The starting design is a 65-residue helical minibinder modelled against bacterial phosphoheptose isomerase. All structures and binding outcomes described here are computational predictions, and none comes from an experiment.

Target sequence: MKDVVQGYLRAHLDLIEQLHRHPGPMLDLAARLTRTLSSGGRVFAFGNGGSAADAQHFCAELVGGFRLKNAHRAAVSLVADAAVLTALGNDYGYDEIFAVQLRALAAPGDLALGLTTSGRSPNVLRGLETARELGAQTVCLCGNHTELVGPLADLVLSIPADETSLIQEAHGIVLHLCALLVERAEQERCR

Starting design: GLTPAEATRATFEYLAALAKSTTEENEDLYVEATTLYLLYFDKPEFPALVEEFKAKYDAVQARNQ

The two are predicted to dock like this:
Amino acid sequence: MKDVVQGYLRAHLDLIEQLHRHPGPMLDLAARLTRTLSSGGRVFAFGNGGSAADAQHFCAELVGGFRLKNAHRAAVSLVADAAVLTALGNDYGYDEIFAVQLRALAAPGDLALGLTTSGRSPNVLRGLETARELGAQTVCLCGNHTELVGPLADLVLSIPADETSLIQEAHGIVLHLCALLVERAEQERCR
Amino acid sequence: GLTPAEATRATFEYLAALAKSTTEENEDLYVEATTLYLLYFDKPEFPALVEEFKAKYDAVQARNQ
């Protein structure tokens, strides 16, 4: 049992070291978020399961603030309204639950943030594709497999791991760092 | 000189290219380009800063060929 604990935590130490050595993608995401939000655009976040929880969590950090509680940032999670999700799943199919919402809401100047640890979630791919057609920026956070998301995203932030739990935990670190960076950029830009 | 729209387009082209690189110099350029965009994308000095960045980018690419 000790080796299970230590092995899991070792994998995280290695992922954190990779993130530390390669800060560019996190800064790139923060720059896109800052431009979107400061220019009157909206951020739409979506994913499935634990990535749906991450989408909601990140939107809460943007709307309510991370370390500074004076934020009024326009972020919307597309996983929050159960009536919308069940109606769209029933009427259009589960693959379309994010795309239909984005078609109704997204516009040029907005940013769509899709989270898919596998890089293969059909509803995330359809959401990114739809947002791109509408002229919104597209960003995908994923794991080791980028072949399906690459053509659909202006930025792919890939976590070099195969295990969903490790990827999602690394996504959490990235998203909190992005919330912090957005706050720091806003303070610096207002000087 | 670059217009604001041209500077933005150029910056995203640099970001796309730099995101694919693994050399230390290109990683430093990636951090510089993202930071420049993050802080200055709507500032009047942004096009000039992108032109300065271009010179640095080109010098690094020439040395790495």

The binder lays its second helix across a mostly helical patch of the target. Binder Y30, V31 and T34 cover the surface around target L27 and D28, while binder Y37 and L38 meet target A31. Binder L39 and the following loop reach target A185, E188 and R189, and F12 of the first helix rests against target R32. Mutated positions always refer to the binder, and the baseline is the best design so far.

## Candidate 1

V to S at position 31, with F to Q at position 41, sharply decreases predicted affinity. In the baseline, V31 lies against target L27, and F41 against target T34, R35 and R189. The candidate cannot be placed reliably on the target. Lost hydrophobic packing is a plausible cause, at either site or both.

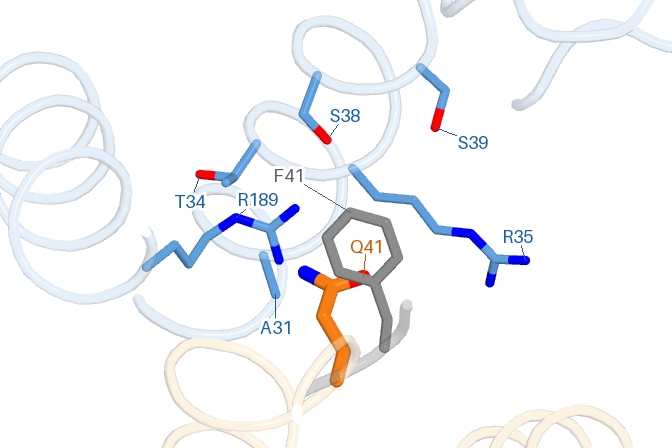
F to Q at position 41, with the old side chain gray, the new one orange and target residues, including T34, R35 and R189, blue. The close-ups each come from a single predicted structure, whose polar contacts are dashed; a bond that most other predictions lack is treated as absent in the text.

## Candidate 2

N to D at position 26 and P to V at position 47 together improve the modelled interface, and both enter the baseline. These sites, in the second and third helices, make no persistent target contact before or after, so contacts do not explain the gain.

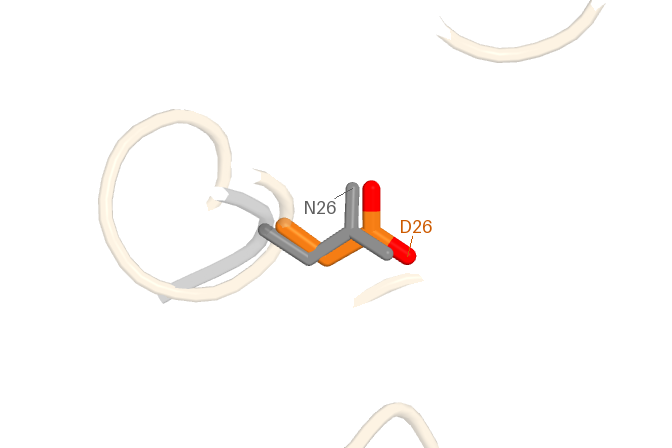
N to D at position 26, with no target residue near enough to draw.

## Candidate 3

Combining E to A at position 27 with Y to L at position 30 is predicted to be very harmful. Binder E27 normally touches target H22, while Y30 covers target G24, P25 and D28 and hydrogen-bonds to the last. No dependable binding mode emerges, perhaps because alanine lacks the reach or leucine lacks the ring and hydroxyl.

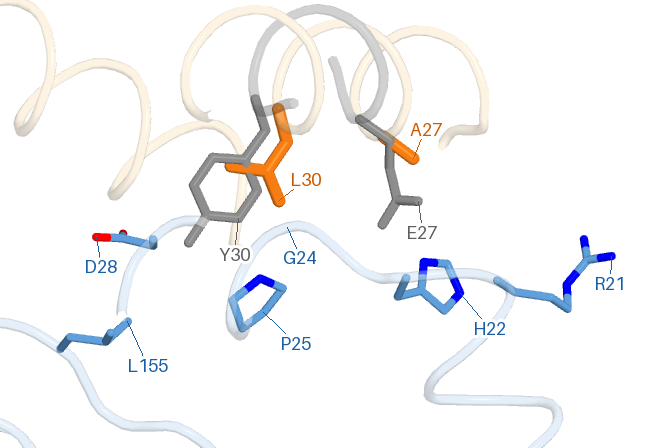
E to A at position 27 and Y to L at position 30, near target H22, G24, P25 and D28.

## Candidate 4

With T to I at position 34 and Y to R at position 37, the modelled interface deteriorates badly. Binder T34 sits against target L27 and D28 in the baseline, and Y37 hydrogen-bonds to target R35. The candidate's placement is uncertain. Isoleucine may crowd its site, and the new arginine may repel target R35.

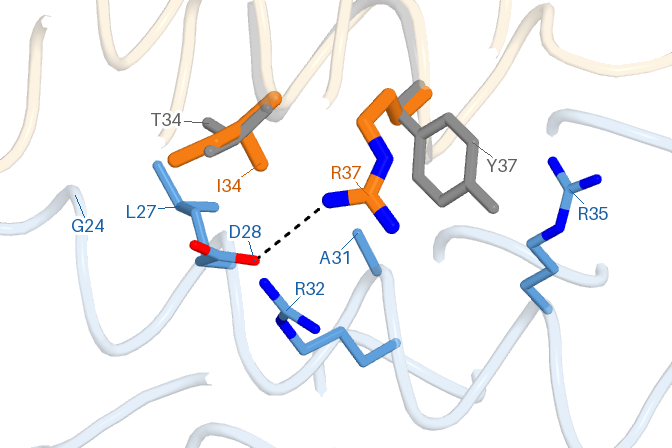
T to I at position 34 and Y to R at position 37, near target L27, D28 and R35.

## Candidate 5

L to M at position 38 greatly increases predicted affinity and is carried forward. This second-helix residue keeps its contacts with target A31, T34 and A185 and adds target A30. The longer, unbranched methionine probably fits between the target helices better than leucine. Elsewhere, binder E27 gains contact with target P23, and binder L39 with target A185.

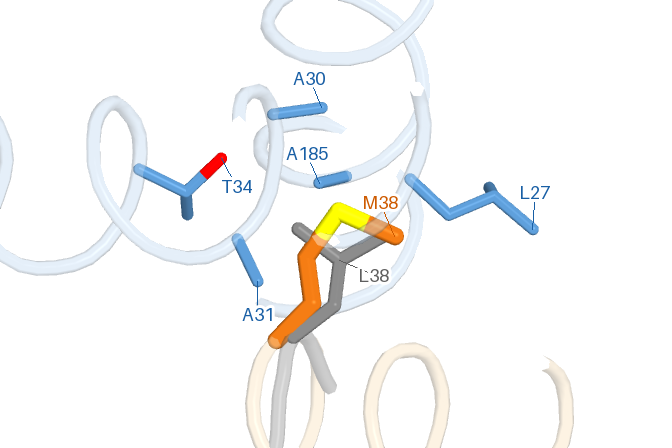
L to M at position 38, among target A30, A31, T34 and A185.

## Candidate 6

T to L at position 34 causes a large decrease in predicted affinity. Leucine retains the contacts with target L27 and D28 and adds G24. However, binder Y30 loses its packing against target P25 and D28, and binder F12 leaves target R32. The extra bulk appears to gain a local contact by displacing others.

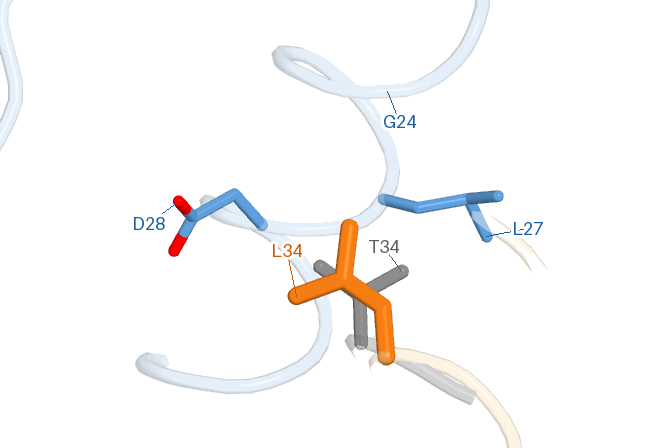
T to L at position 34, beside target G24, L27 and D28.

## Candidate 7

M to K at position 38 is predicted to be severely harmful. Methionine occupies a largely nonpolar site formed by target A30, A31, T34 and A185, and the lysine variant finds no convincing position on the target. Both side chains are long and flexible, so the cost of burying a charge is the likely difference.

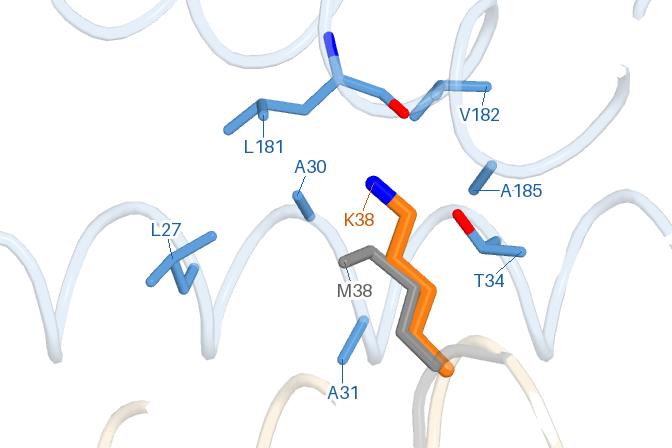
M to K at position 38, overlaid on the earlier pose near target A30, A31, T34 and A185.

## Candidate 8

After L to V at position 39, the modelled interface deteriorates. This residue, late in the second helix, keeps its backbone hydrogen bond to target R189, but its packing shifts from target A185 to E188. Valine may be too short to reach A185, and it is also less favorable in helices.

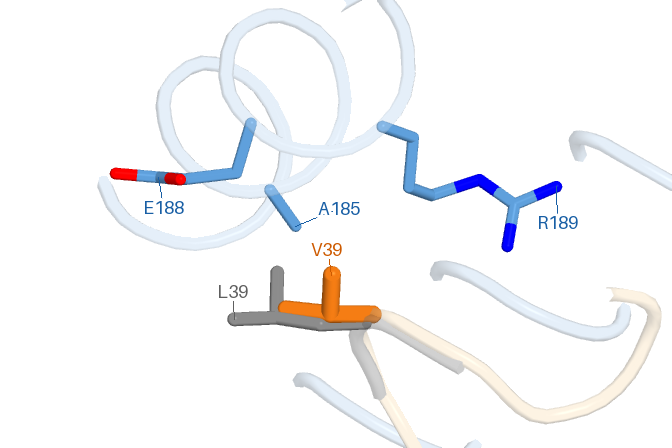
L to V at position 39, beside target A185, E188 and R189.

## Candidate 9

Pairing A to R at position 19 with T to L at position 34 decreases predicted affinity steeply. Where first-helix A19 has no lasting contact, arginine forms a salt bridge with target D28 but approaches the positive target R32. Leucine again adds target G24, while binder F12 loses target R32 and binder Y30 loses target P25. The resemblance to candidate 6 suggests that leucine could account for much of the decrease.

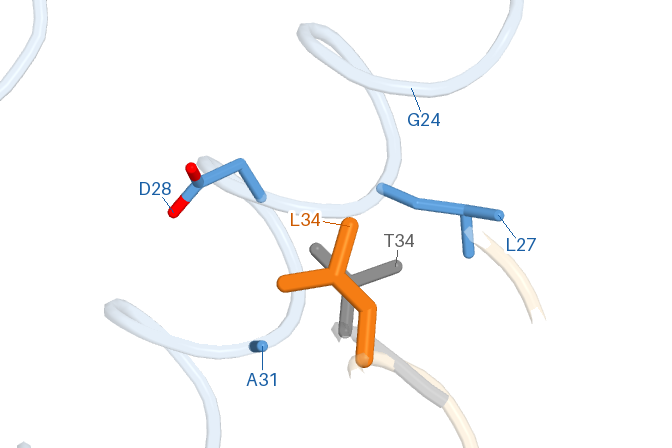
T to L at position 34, with target G24, L27, D28 and A31.

## Candidate 10

T to V at position 8, together with A to R at position 19, is predicted to be harmful. Position 8, in the first helix, has no steady contact in either form. The new arginine pairs with target D28, hydrogen-bonds to the backbone of target D154 and touches target L155, while binder E27 loses target P23. Repulsion from nearby target R32 may offset the additions, although an effect of valine cannot be excluded.

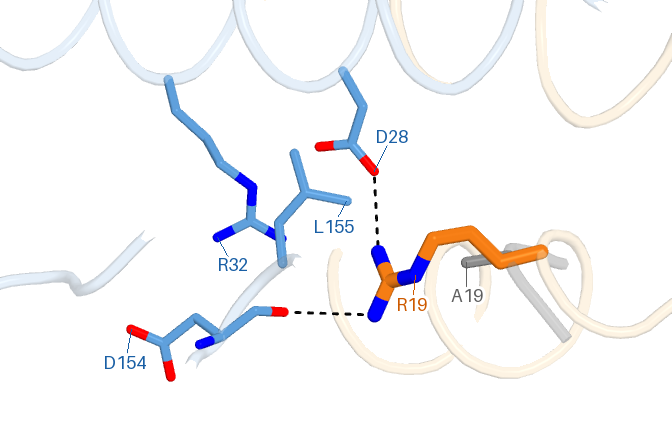
A to R at position 19, with target D28, R32, D154 and L155.

## Candidate 11

When T to L at position 34 accompanies M to L at position 38, the modelled interface deteriorates greatly. The original residues span target L27, D28, A30, A31, T34 and A185, whereas the candidate yields no trustworthy complex. This agrees with the earlier single mutations, which disfavor leucine at each site.

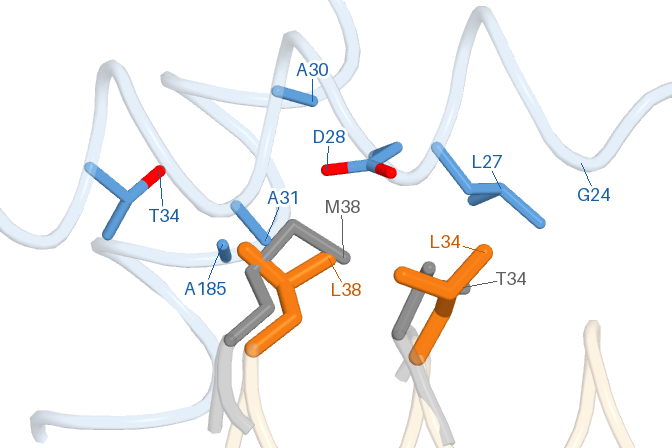
T to L at position 34 and M to L at position 38, near target L27, D28, A30 and A31.

## Candidate 12

M to F at position 38 plus F to R at position 41 lowers predicted affinity substantially. Baseline M38 nestles against target A30 and A31, and F41 lies against target R35 and R189. The new arrangement is unresolved. A rigid ring may fit the methionine site poorly, or arginine may be repelled by the target arginines.

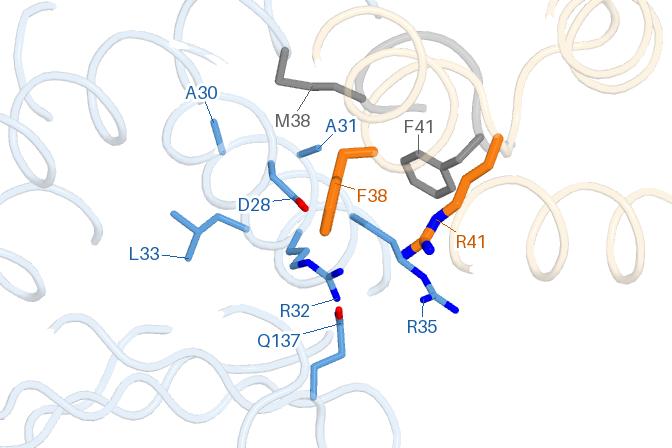
M to F at position 38 and F to R at position 41, overlaid on the earlier pose near target A30, A31, R32 and R35.

## Candidate 13

Y to D at position 37 and L to K at position 39 are jointly predicted to be very harmful. Aspartate replaces tyrosine's packing and hydrogen bond at target R35 with a salt bridge. Lysine gives up leucine's contacts with target A185 and R189 to pair with target E188, and binder E27 loses target P23. Salt bridges, often weak when exposed to water, seem a poor exchange for the lost packing.

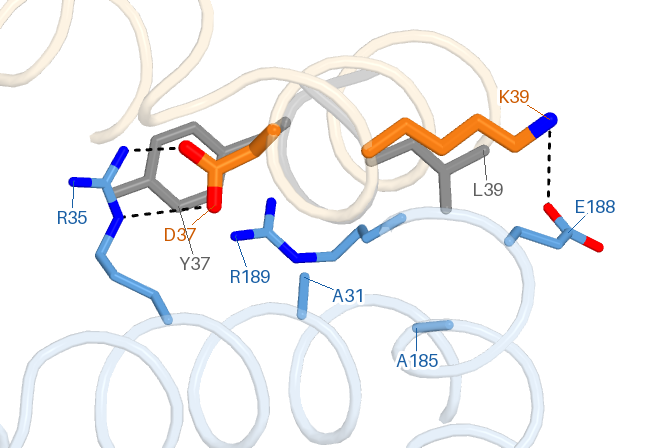
Y to D at position 37 and L to K at position 39, near target R35, A185, E188 and R189.

## Candidate 14

With E to H at position 27 and Y to F at position 30, predicted affinity decreases sharply. The binder adopts a different pose. Position 27 loses its contacts with target H22, P23 and G24, and the ring at position 30 moves from target G24, P25 and D28 to P23. Removing the hydroxyl that bonds to D28 may contribute, but this pair does not isolate it.

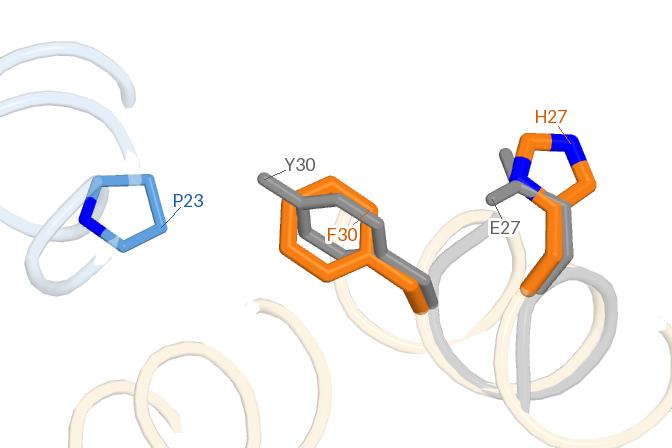
E to H at position 27 and Y to F at position 30 near target P23, with the old binder overlaid on the new pose.

## Candidate 15

A to D at position 16 and F to M at position 41 improve the modelled interface, and both join the baseline. Position 16, previously without a steady contact, now links the first helix to target R32 through a salt bridge. In the loop, methionine keeps target R189 and trades R35 for S38. Binder T8 and F12 gain contact with target R35, and F12 also with target A31, although binder E27 loses contacts around target H22 to G24. Closer engagement of the first helix may explain the gain, which cannot be assigned to either mutation alone.

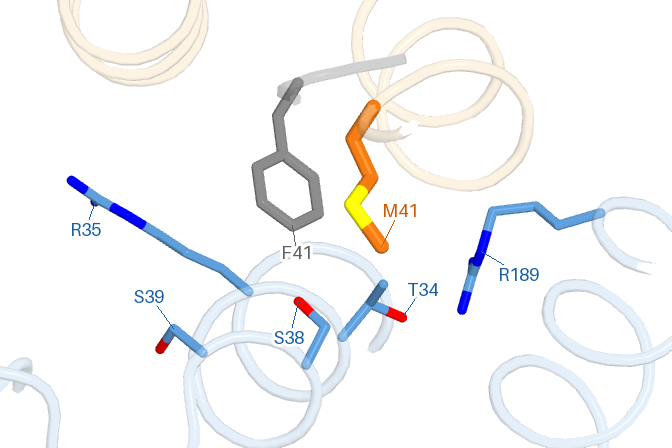
F to M at position 41, beside target R35, S38 and R189.

## Candidate 16

On this baseline, T to L at position 34 with M to L at position 38 is predicted to be highly harmful. Position 34 moves from target L27 and D28 to target A31 and T34, while position 38 leaves target A30, A31 and R189 for L27 and L181. Binder L15, Y30 and V31 also lose contacts, suggesting that the helix no longer seats as before.

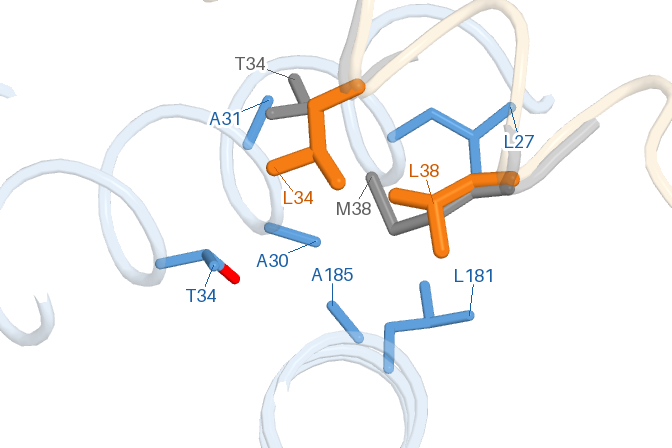
T to L at position 34 and M to L at position 38 near target L27, A31, T34 and L181, with the old binder overlaid on the new pose.

## Candidate 17

M to L at position 38, alone, greatly decreases predicted affinity. Baseline M38 touches target A30 and A31, and its backbone hydrogen-bonds to target R189. Although the starting design accommodates leucine, this candidate has no well-defined bound position, supporting the inference that methionine's shape suits the site better.

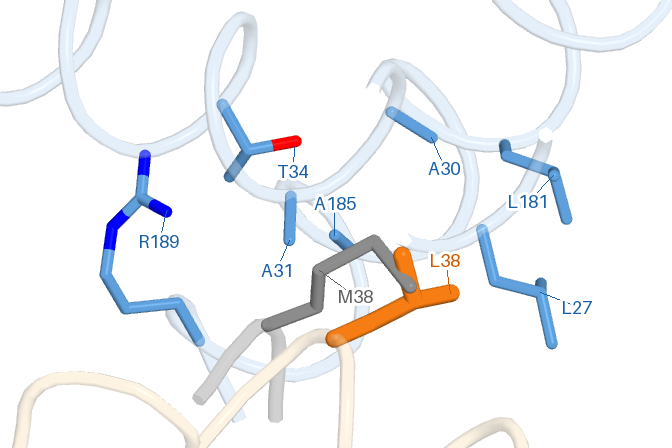
M to L at position 38, among target A30, A31, A185 and R189.

## The final design and what the target favors

Candidate 15 is the best design, with a confidently modelled interface and much higher predicted affinity than the start. It carries the new residues D16, D26, M38, M41 and V47.

Final design: GLTPAEATRATFEYLDALAKSTTEEDEDLYVEATTLYMLYMDKPEFVALVEEFKAKYDAVQARNQ

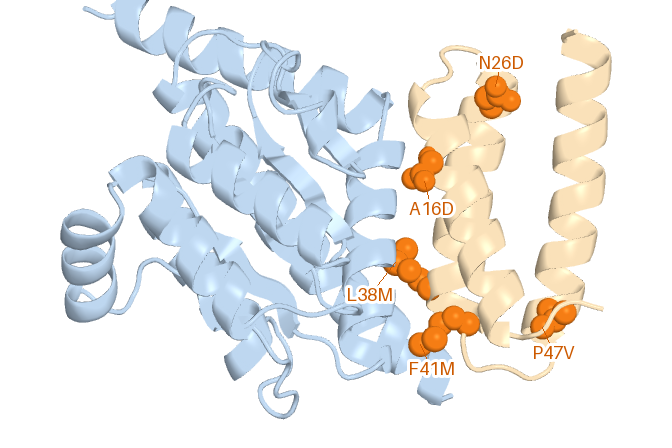
The final complex, with the target pale blue, the binder pale orange and side chains that differ from the start as orange spheres.

The predictions favor a closely seated helix over target L27, D28, A30 and A31. Single mutations give the clearest guidance: flexible, nonpolar methionine at binder position 38 over leucine or lysine, compact threonine at 34 over leucine, and leucine at 39 over valine. Paired mutations suggest, less firmly, keeping tyrosines at 30 and 37, valine at 31 and a hydrophobic residue at 41.

Around this core, the favored design places binder F12 against target A31, R32 and R35, and pairs acidic binder D16 and D42 with target R32 and R189, respectively. The predictions argue against added bulk at position 34, charge at position 38, and trading the packing at positions 37 and 39 for salt bridges.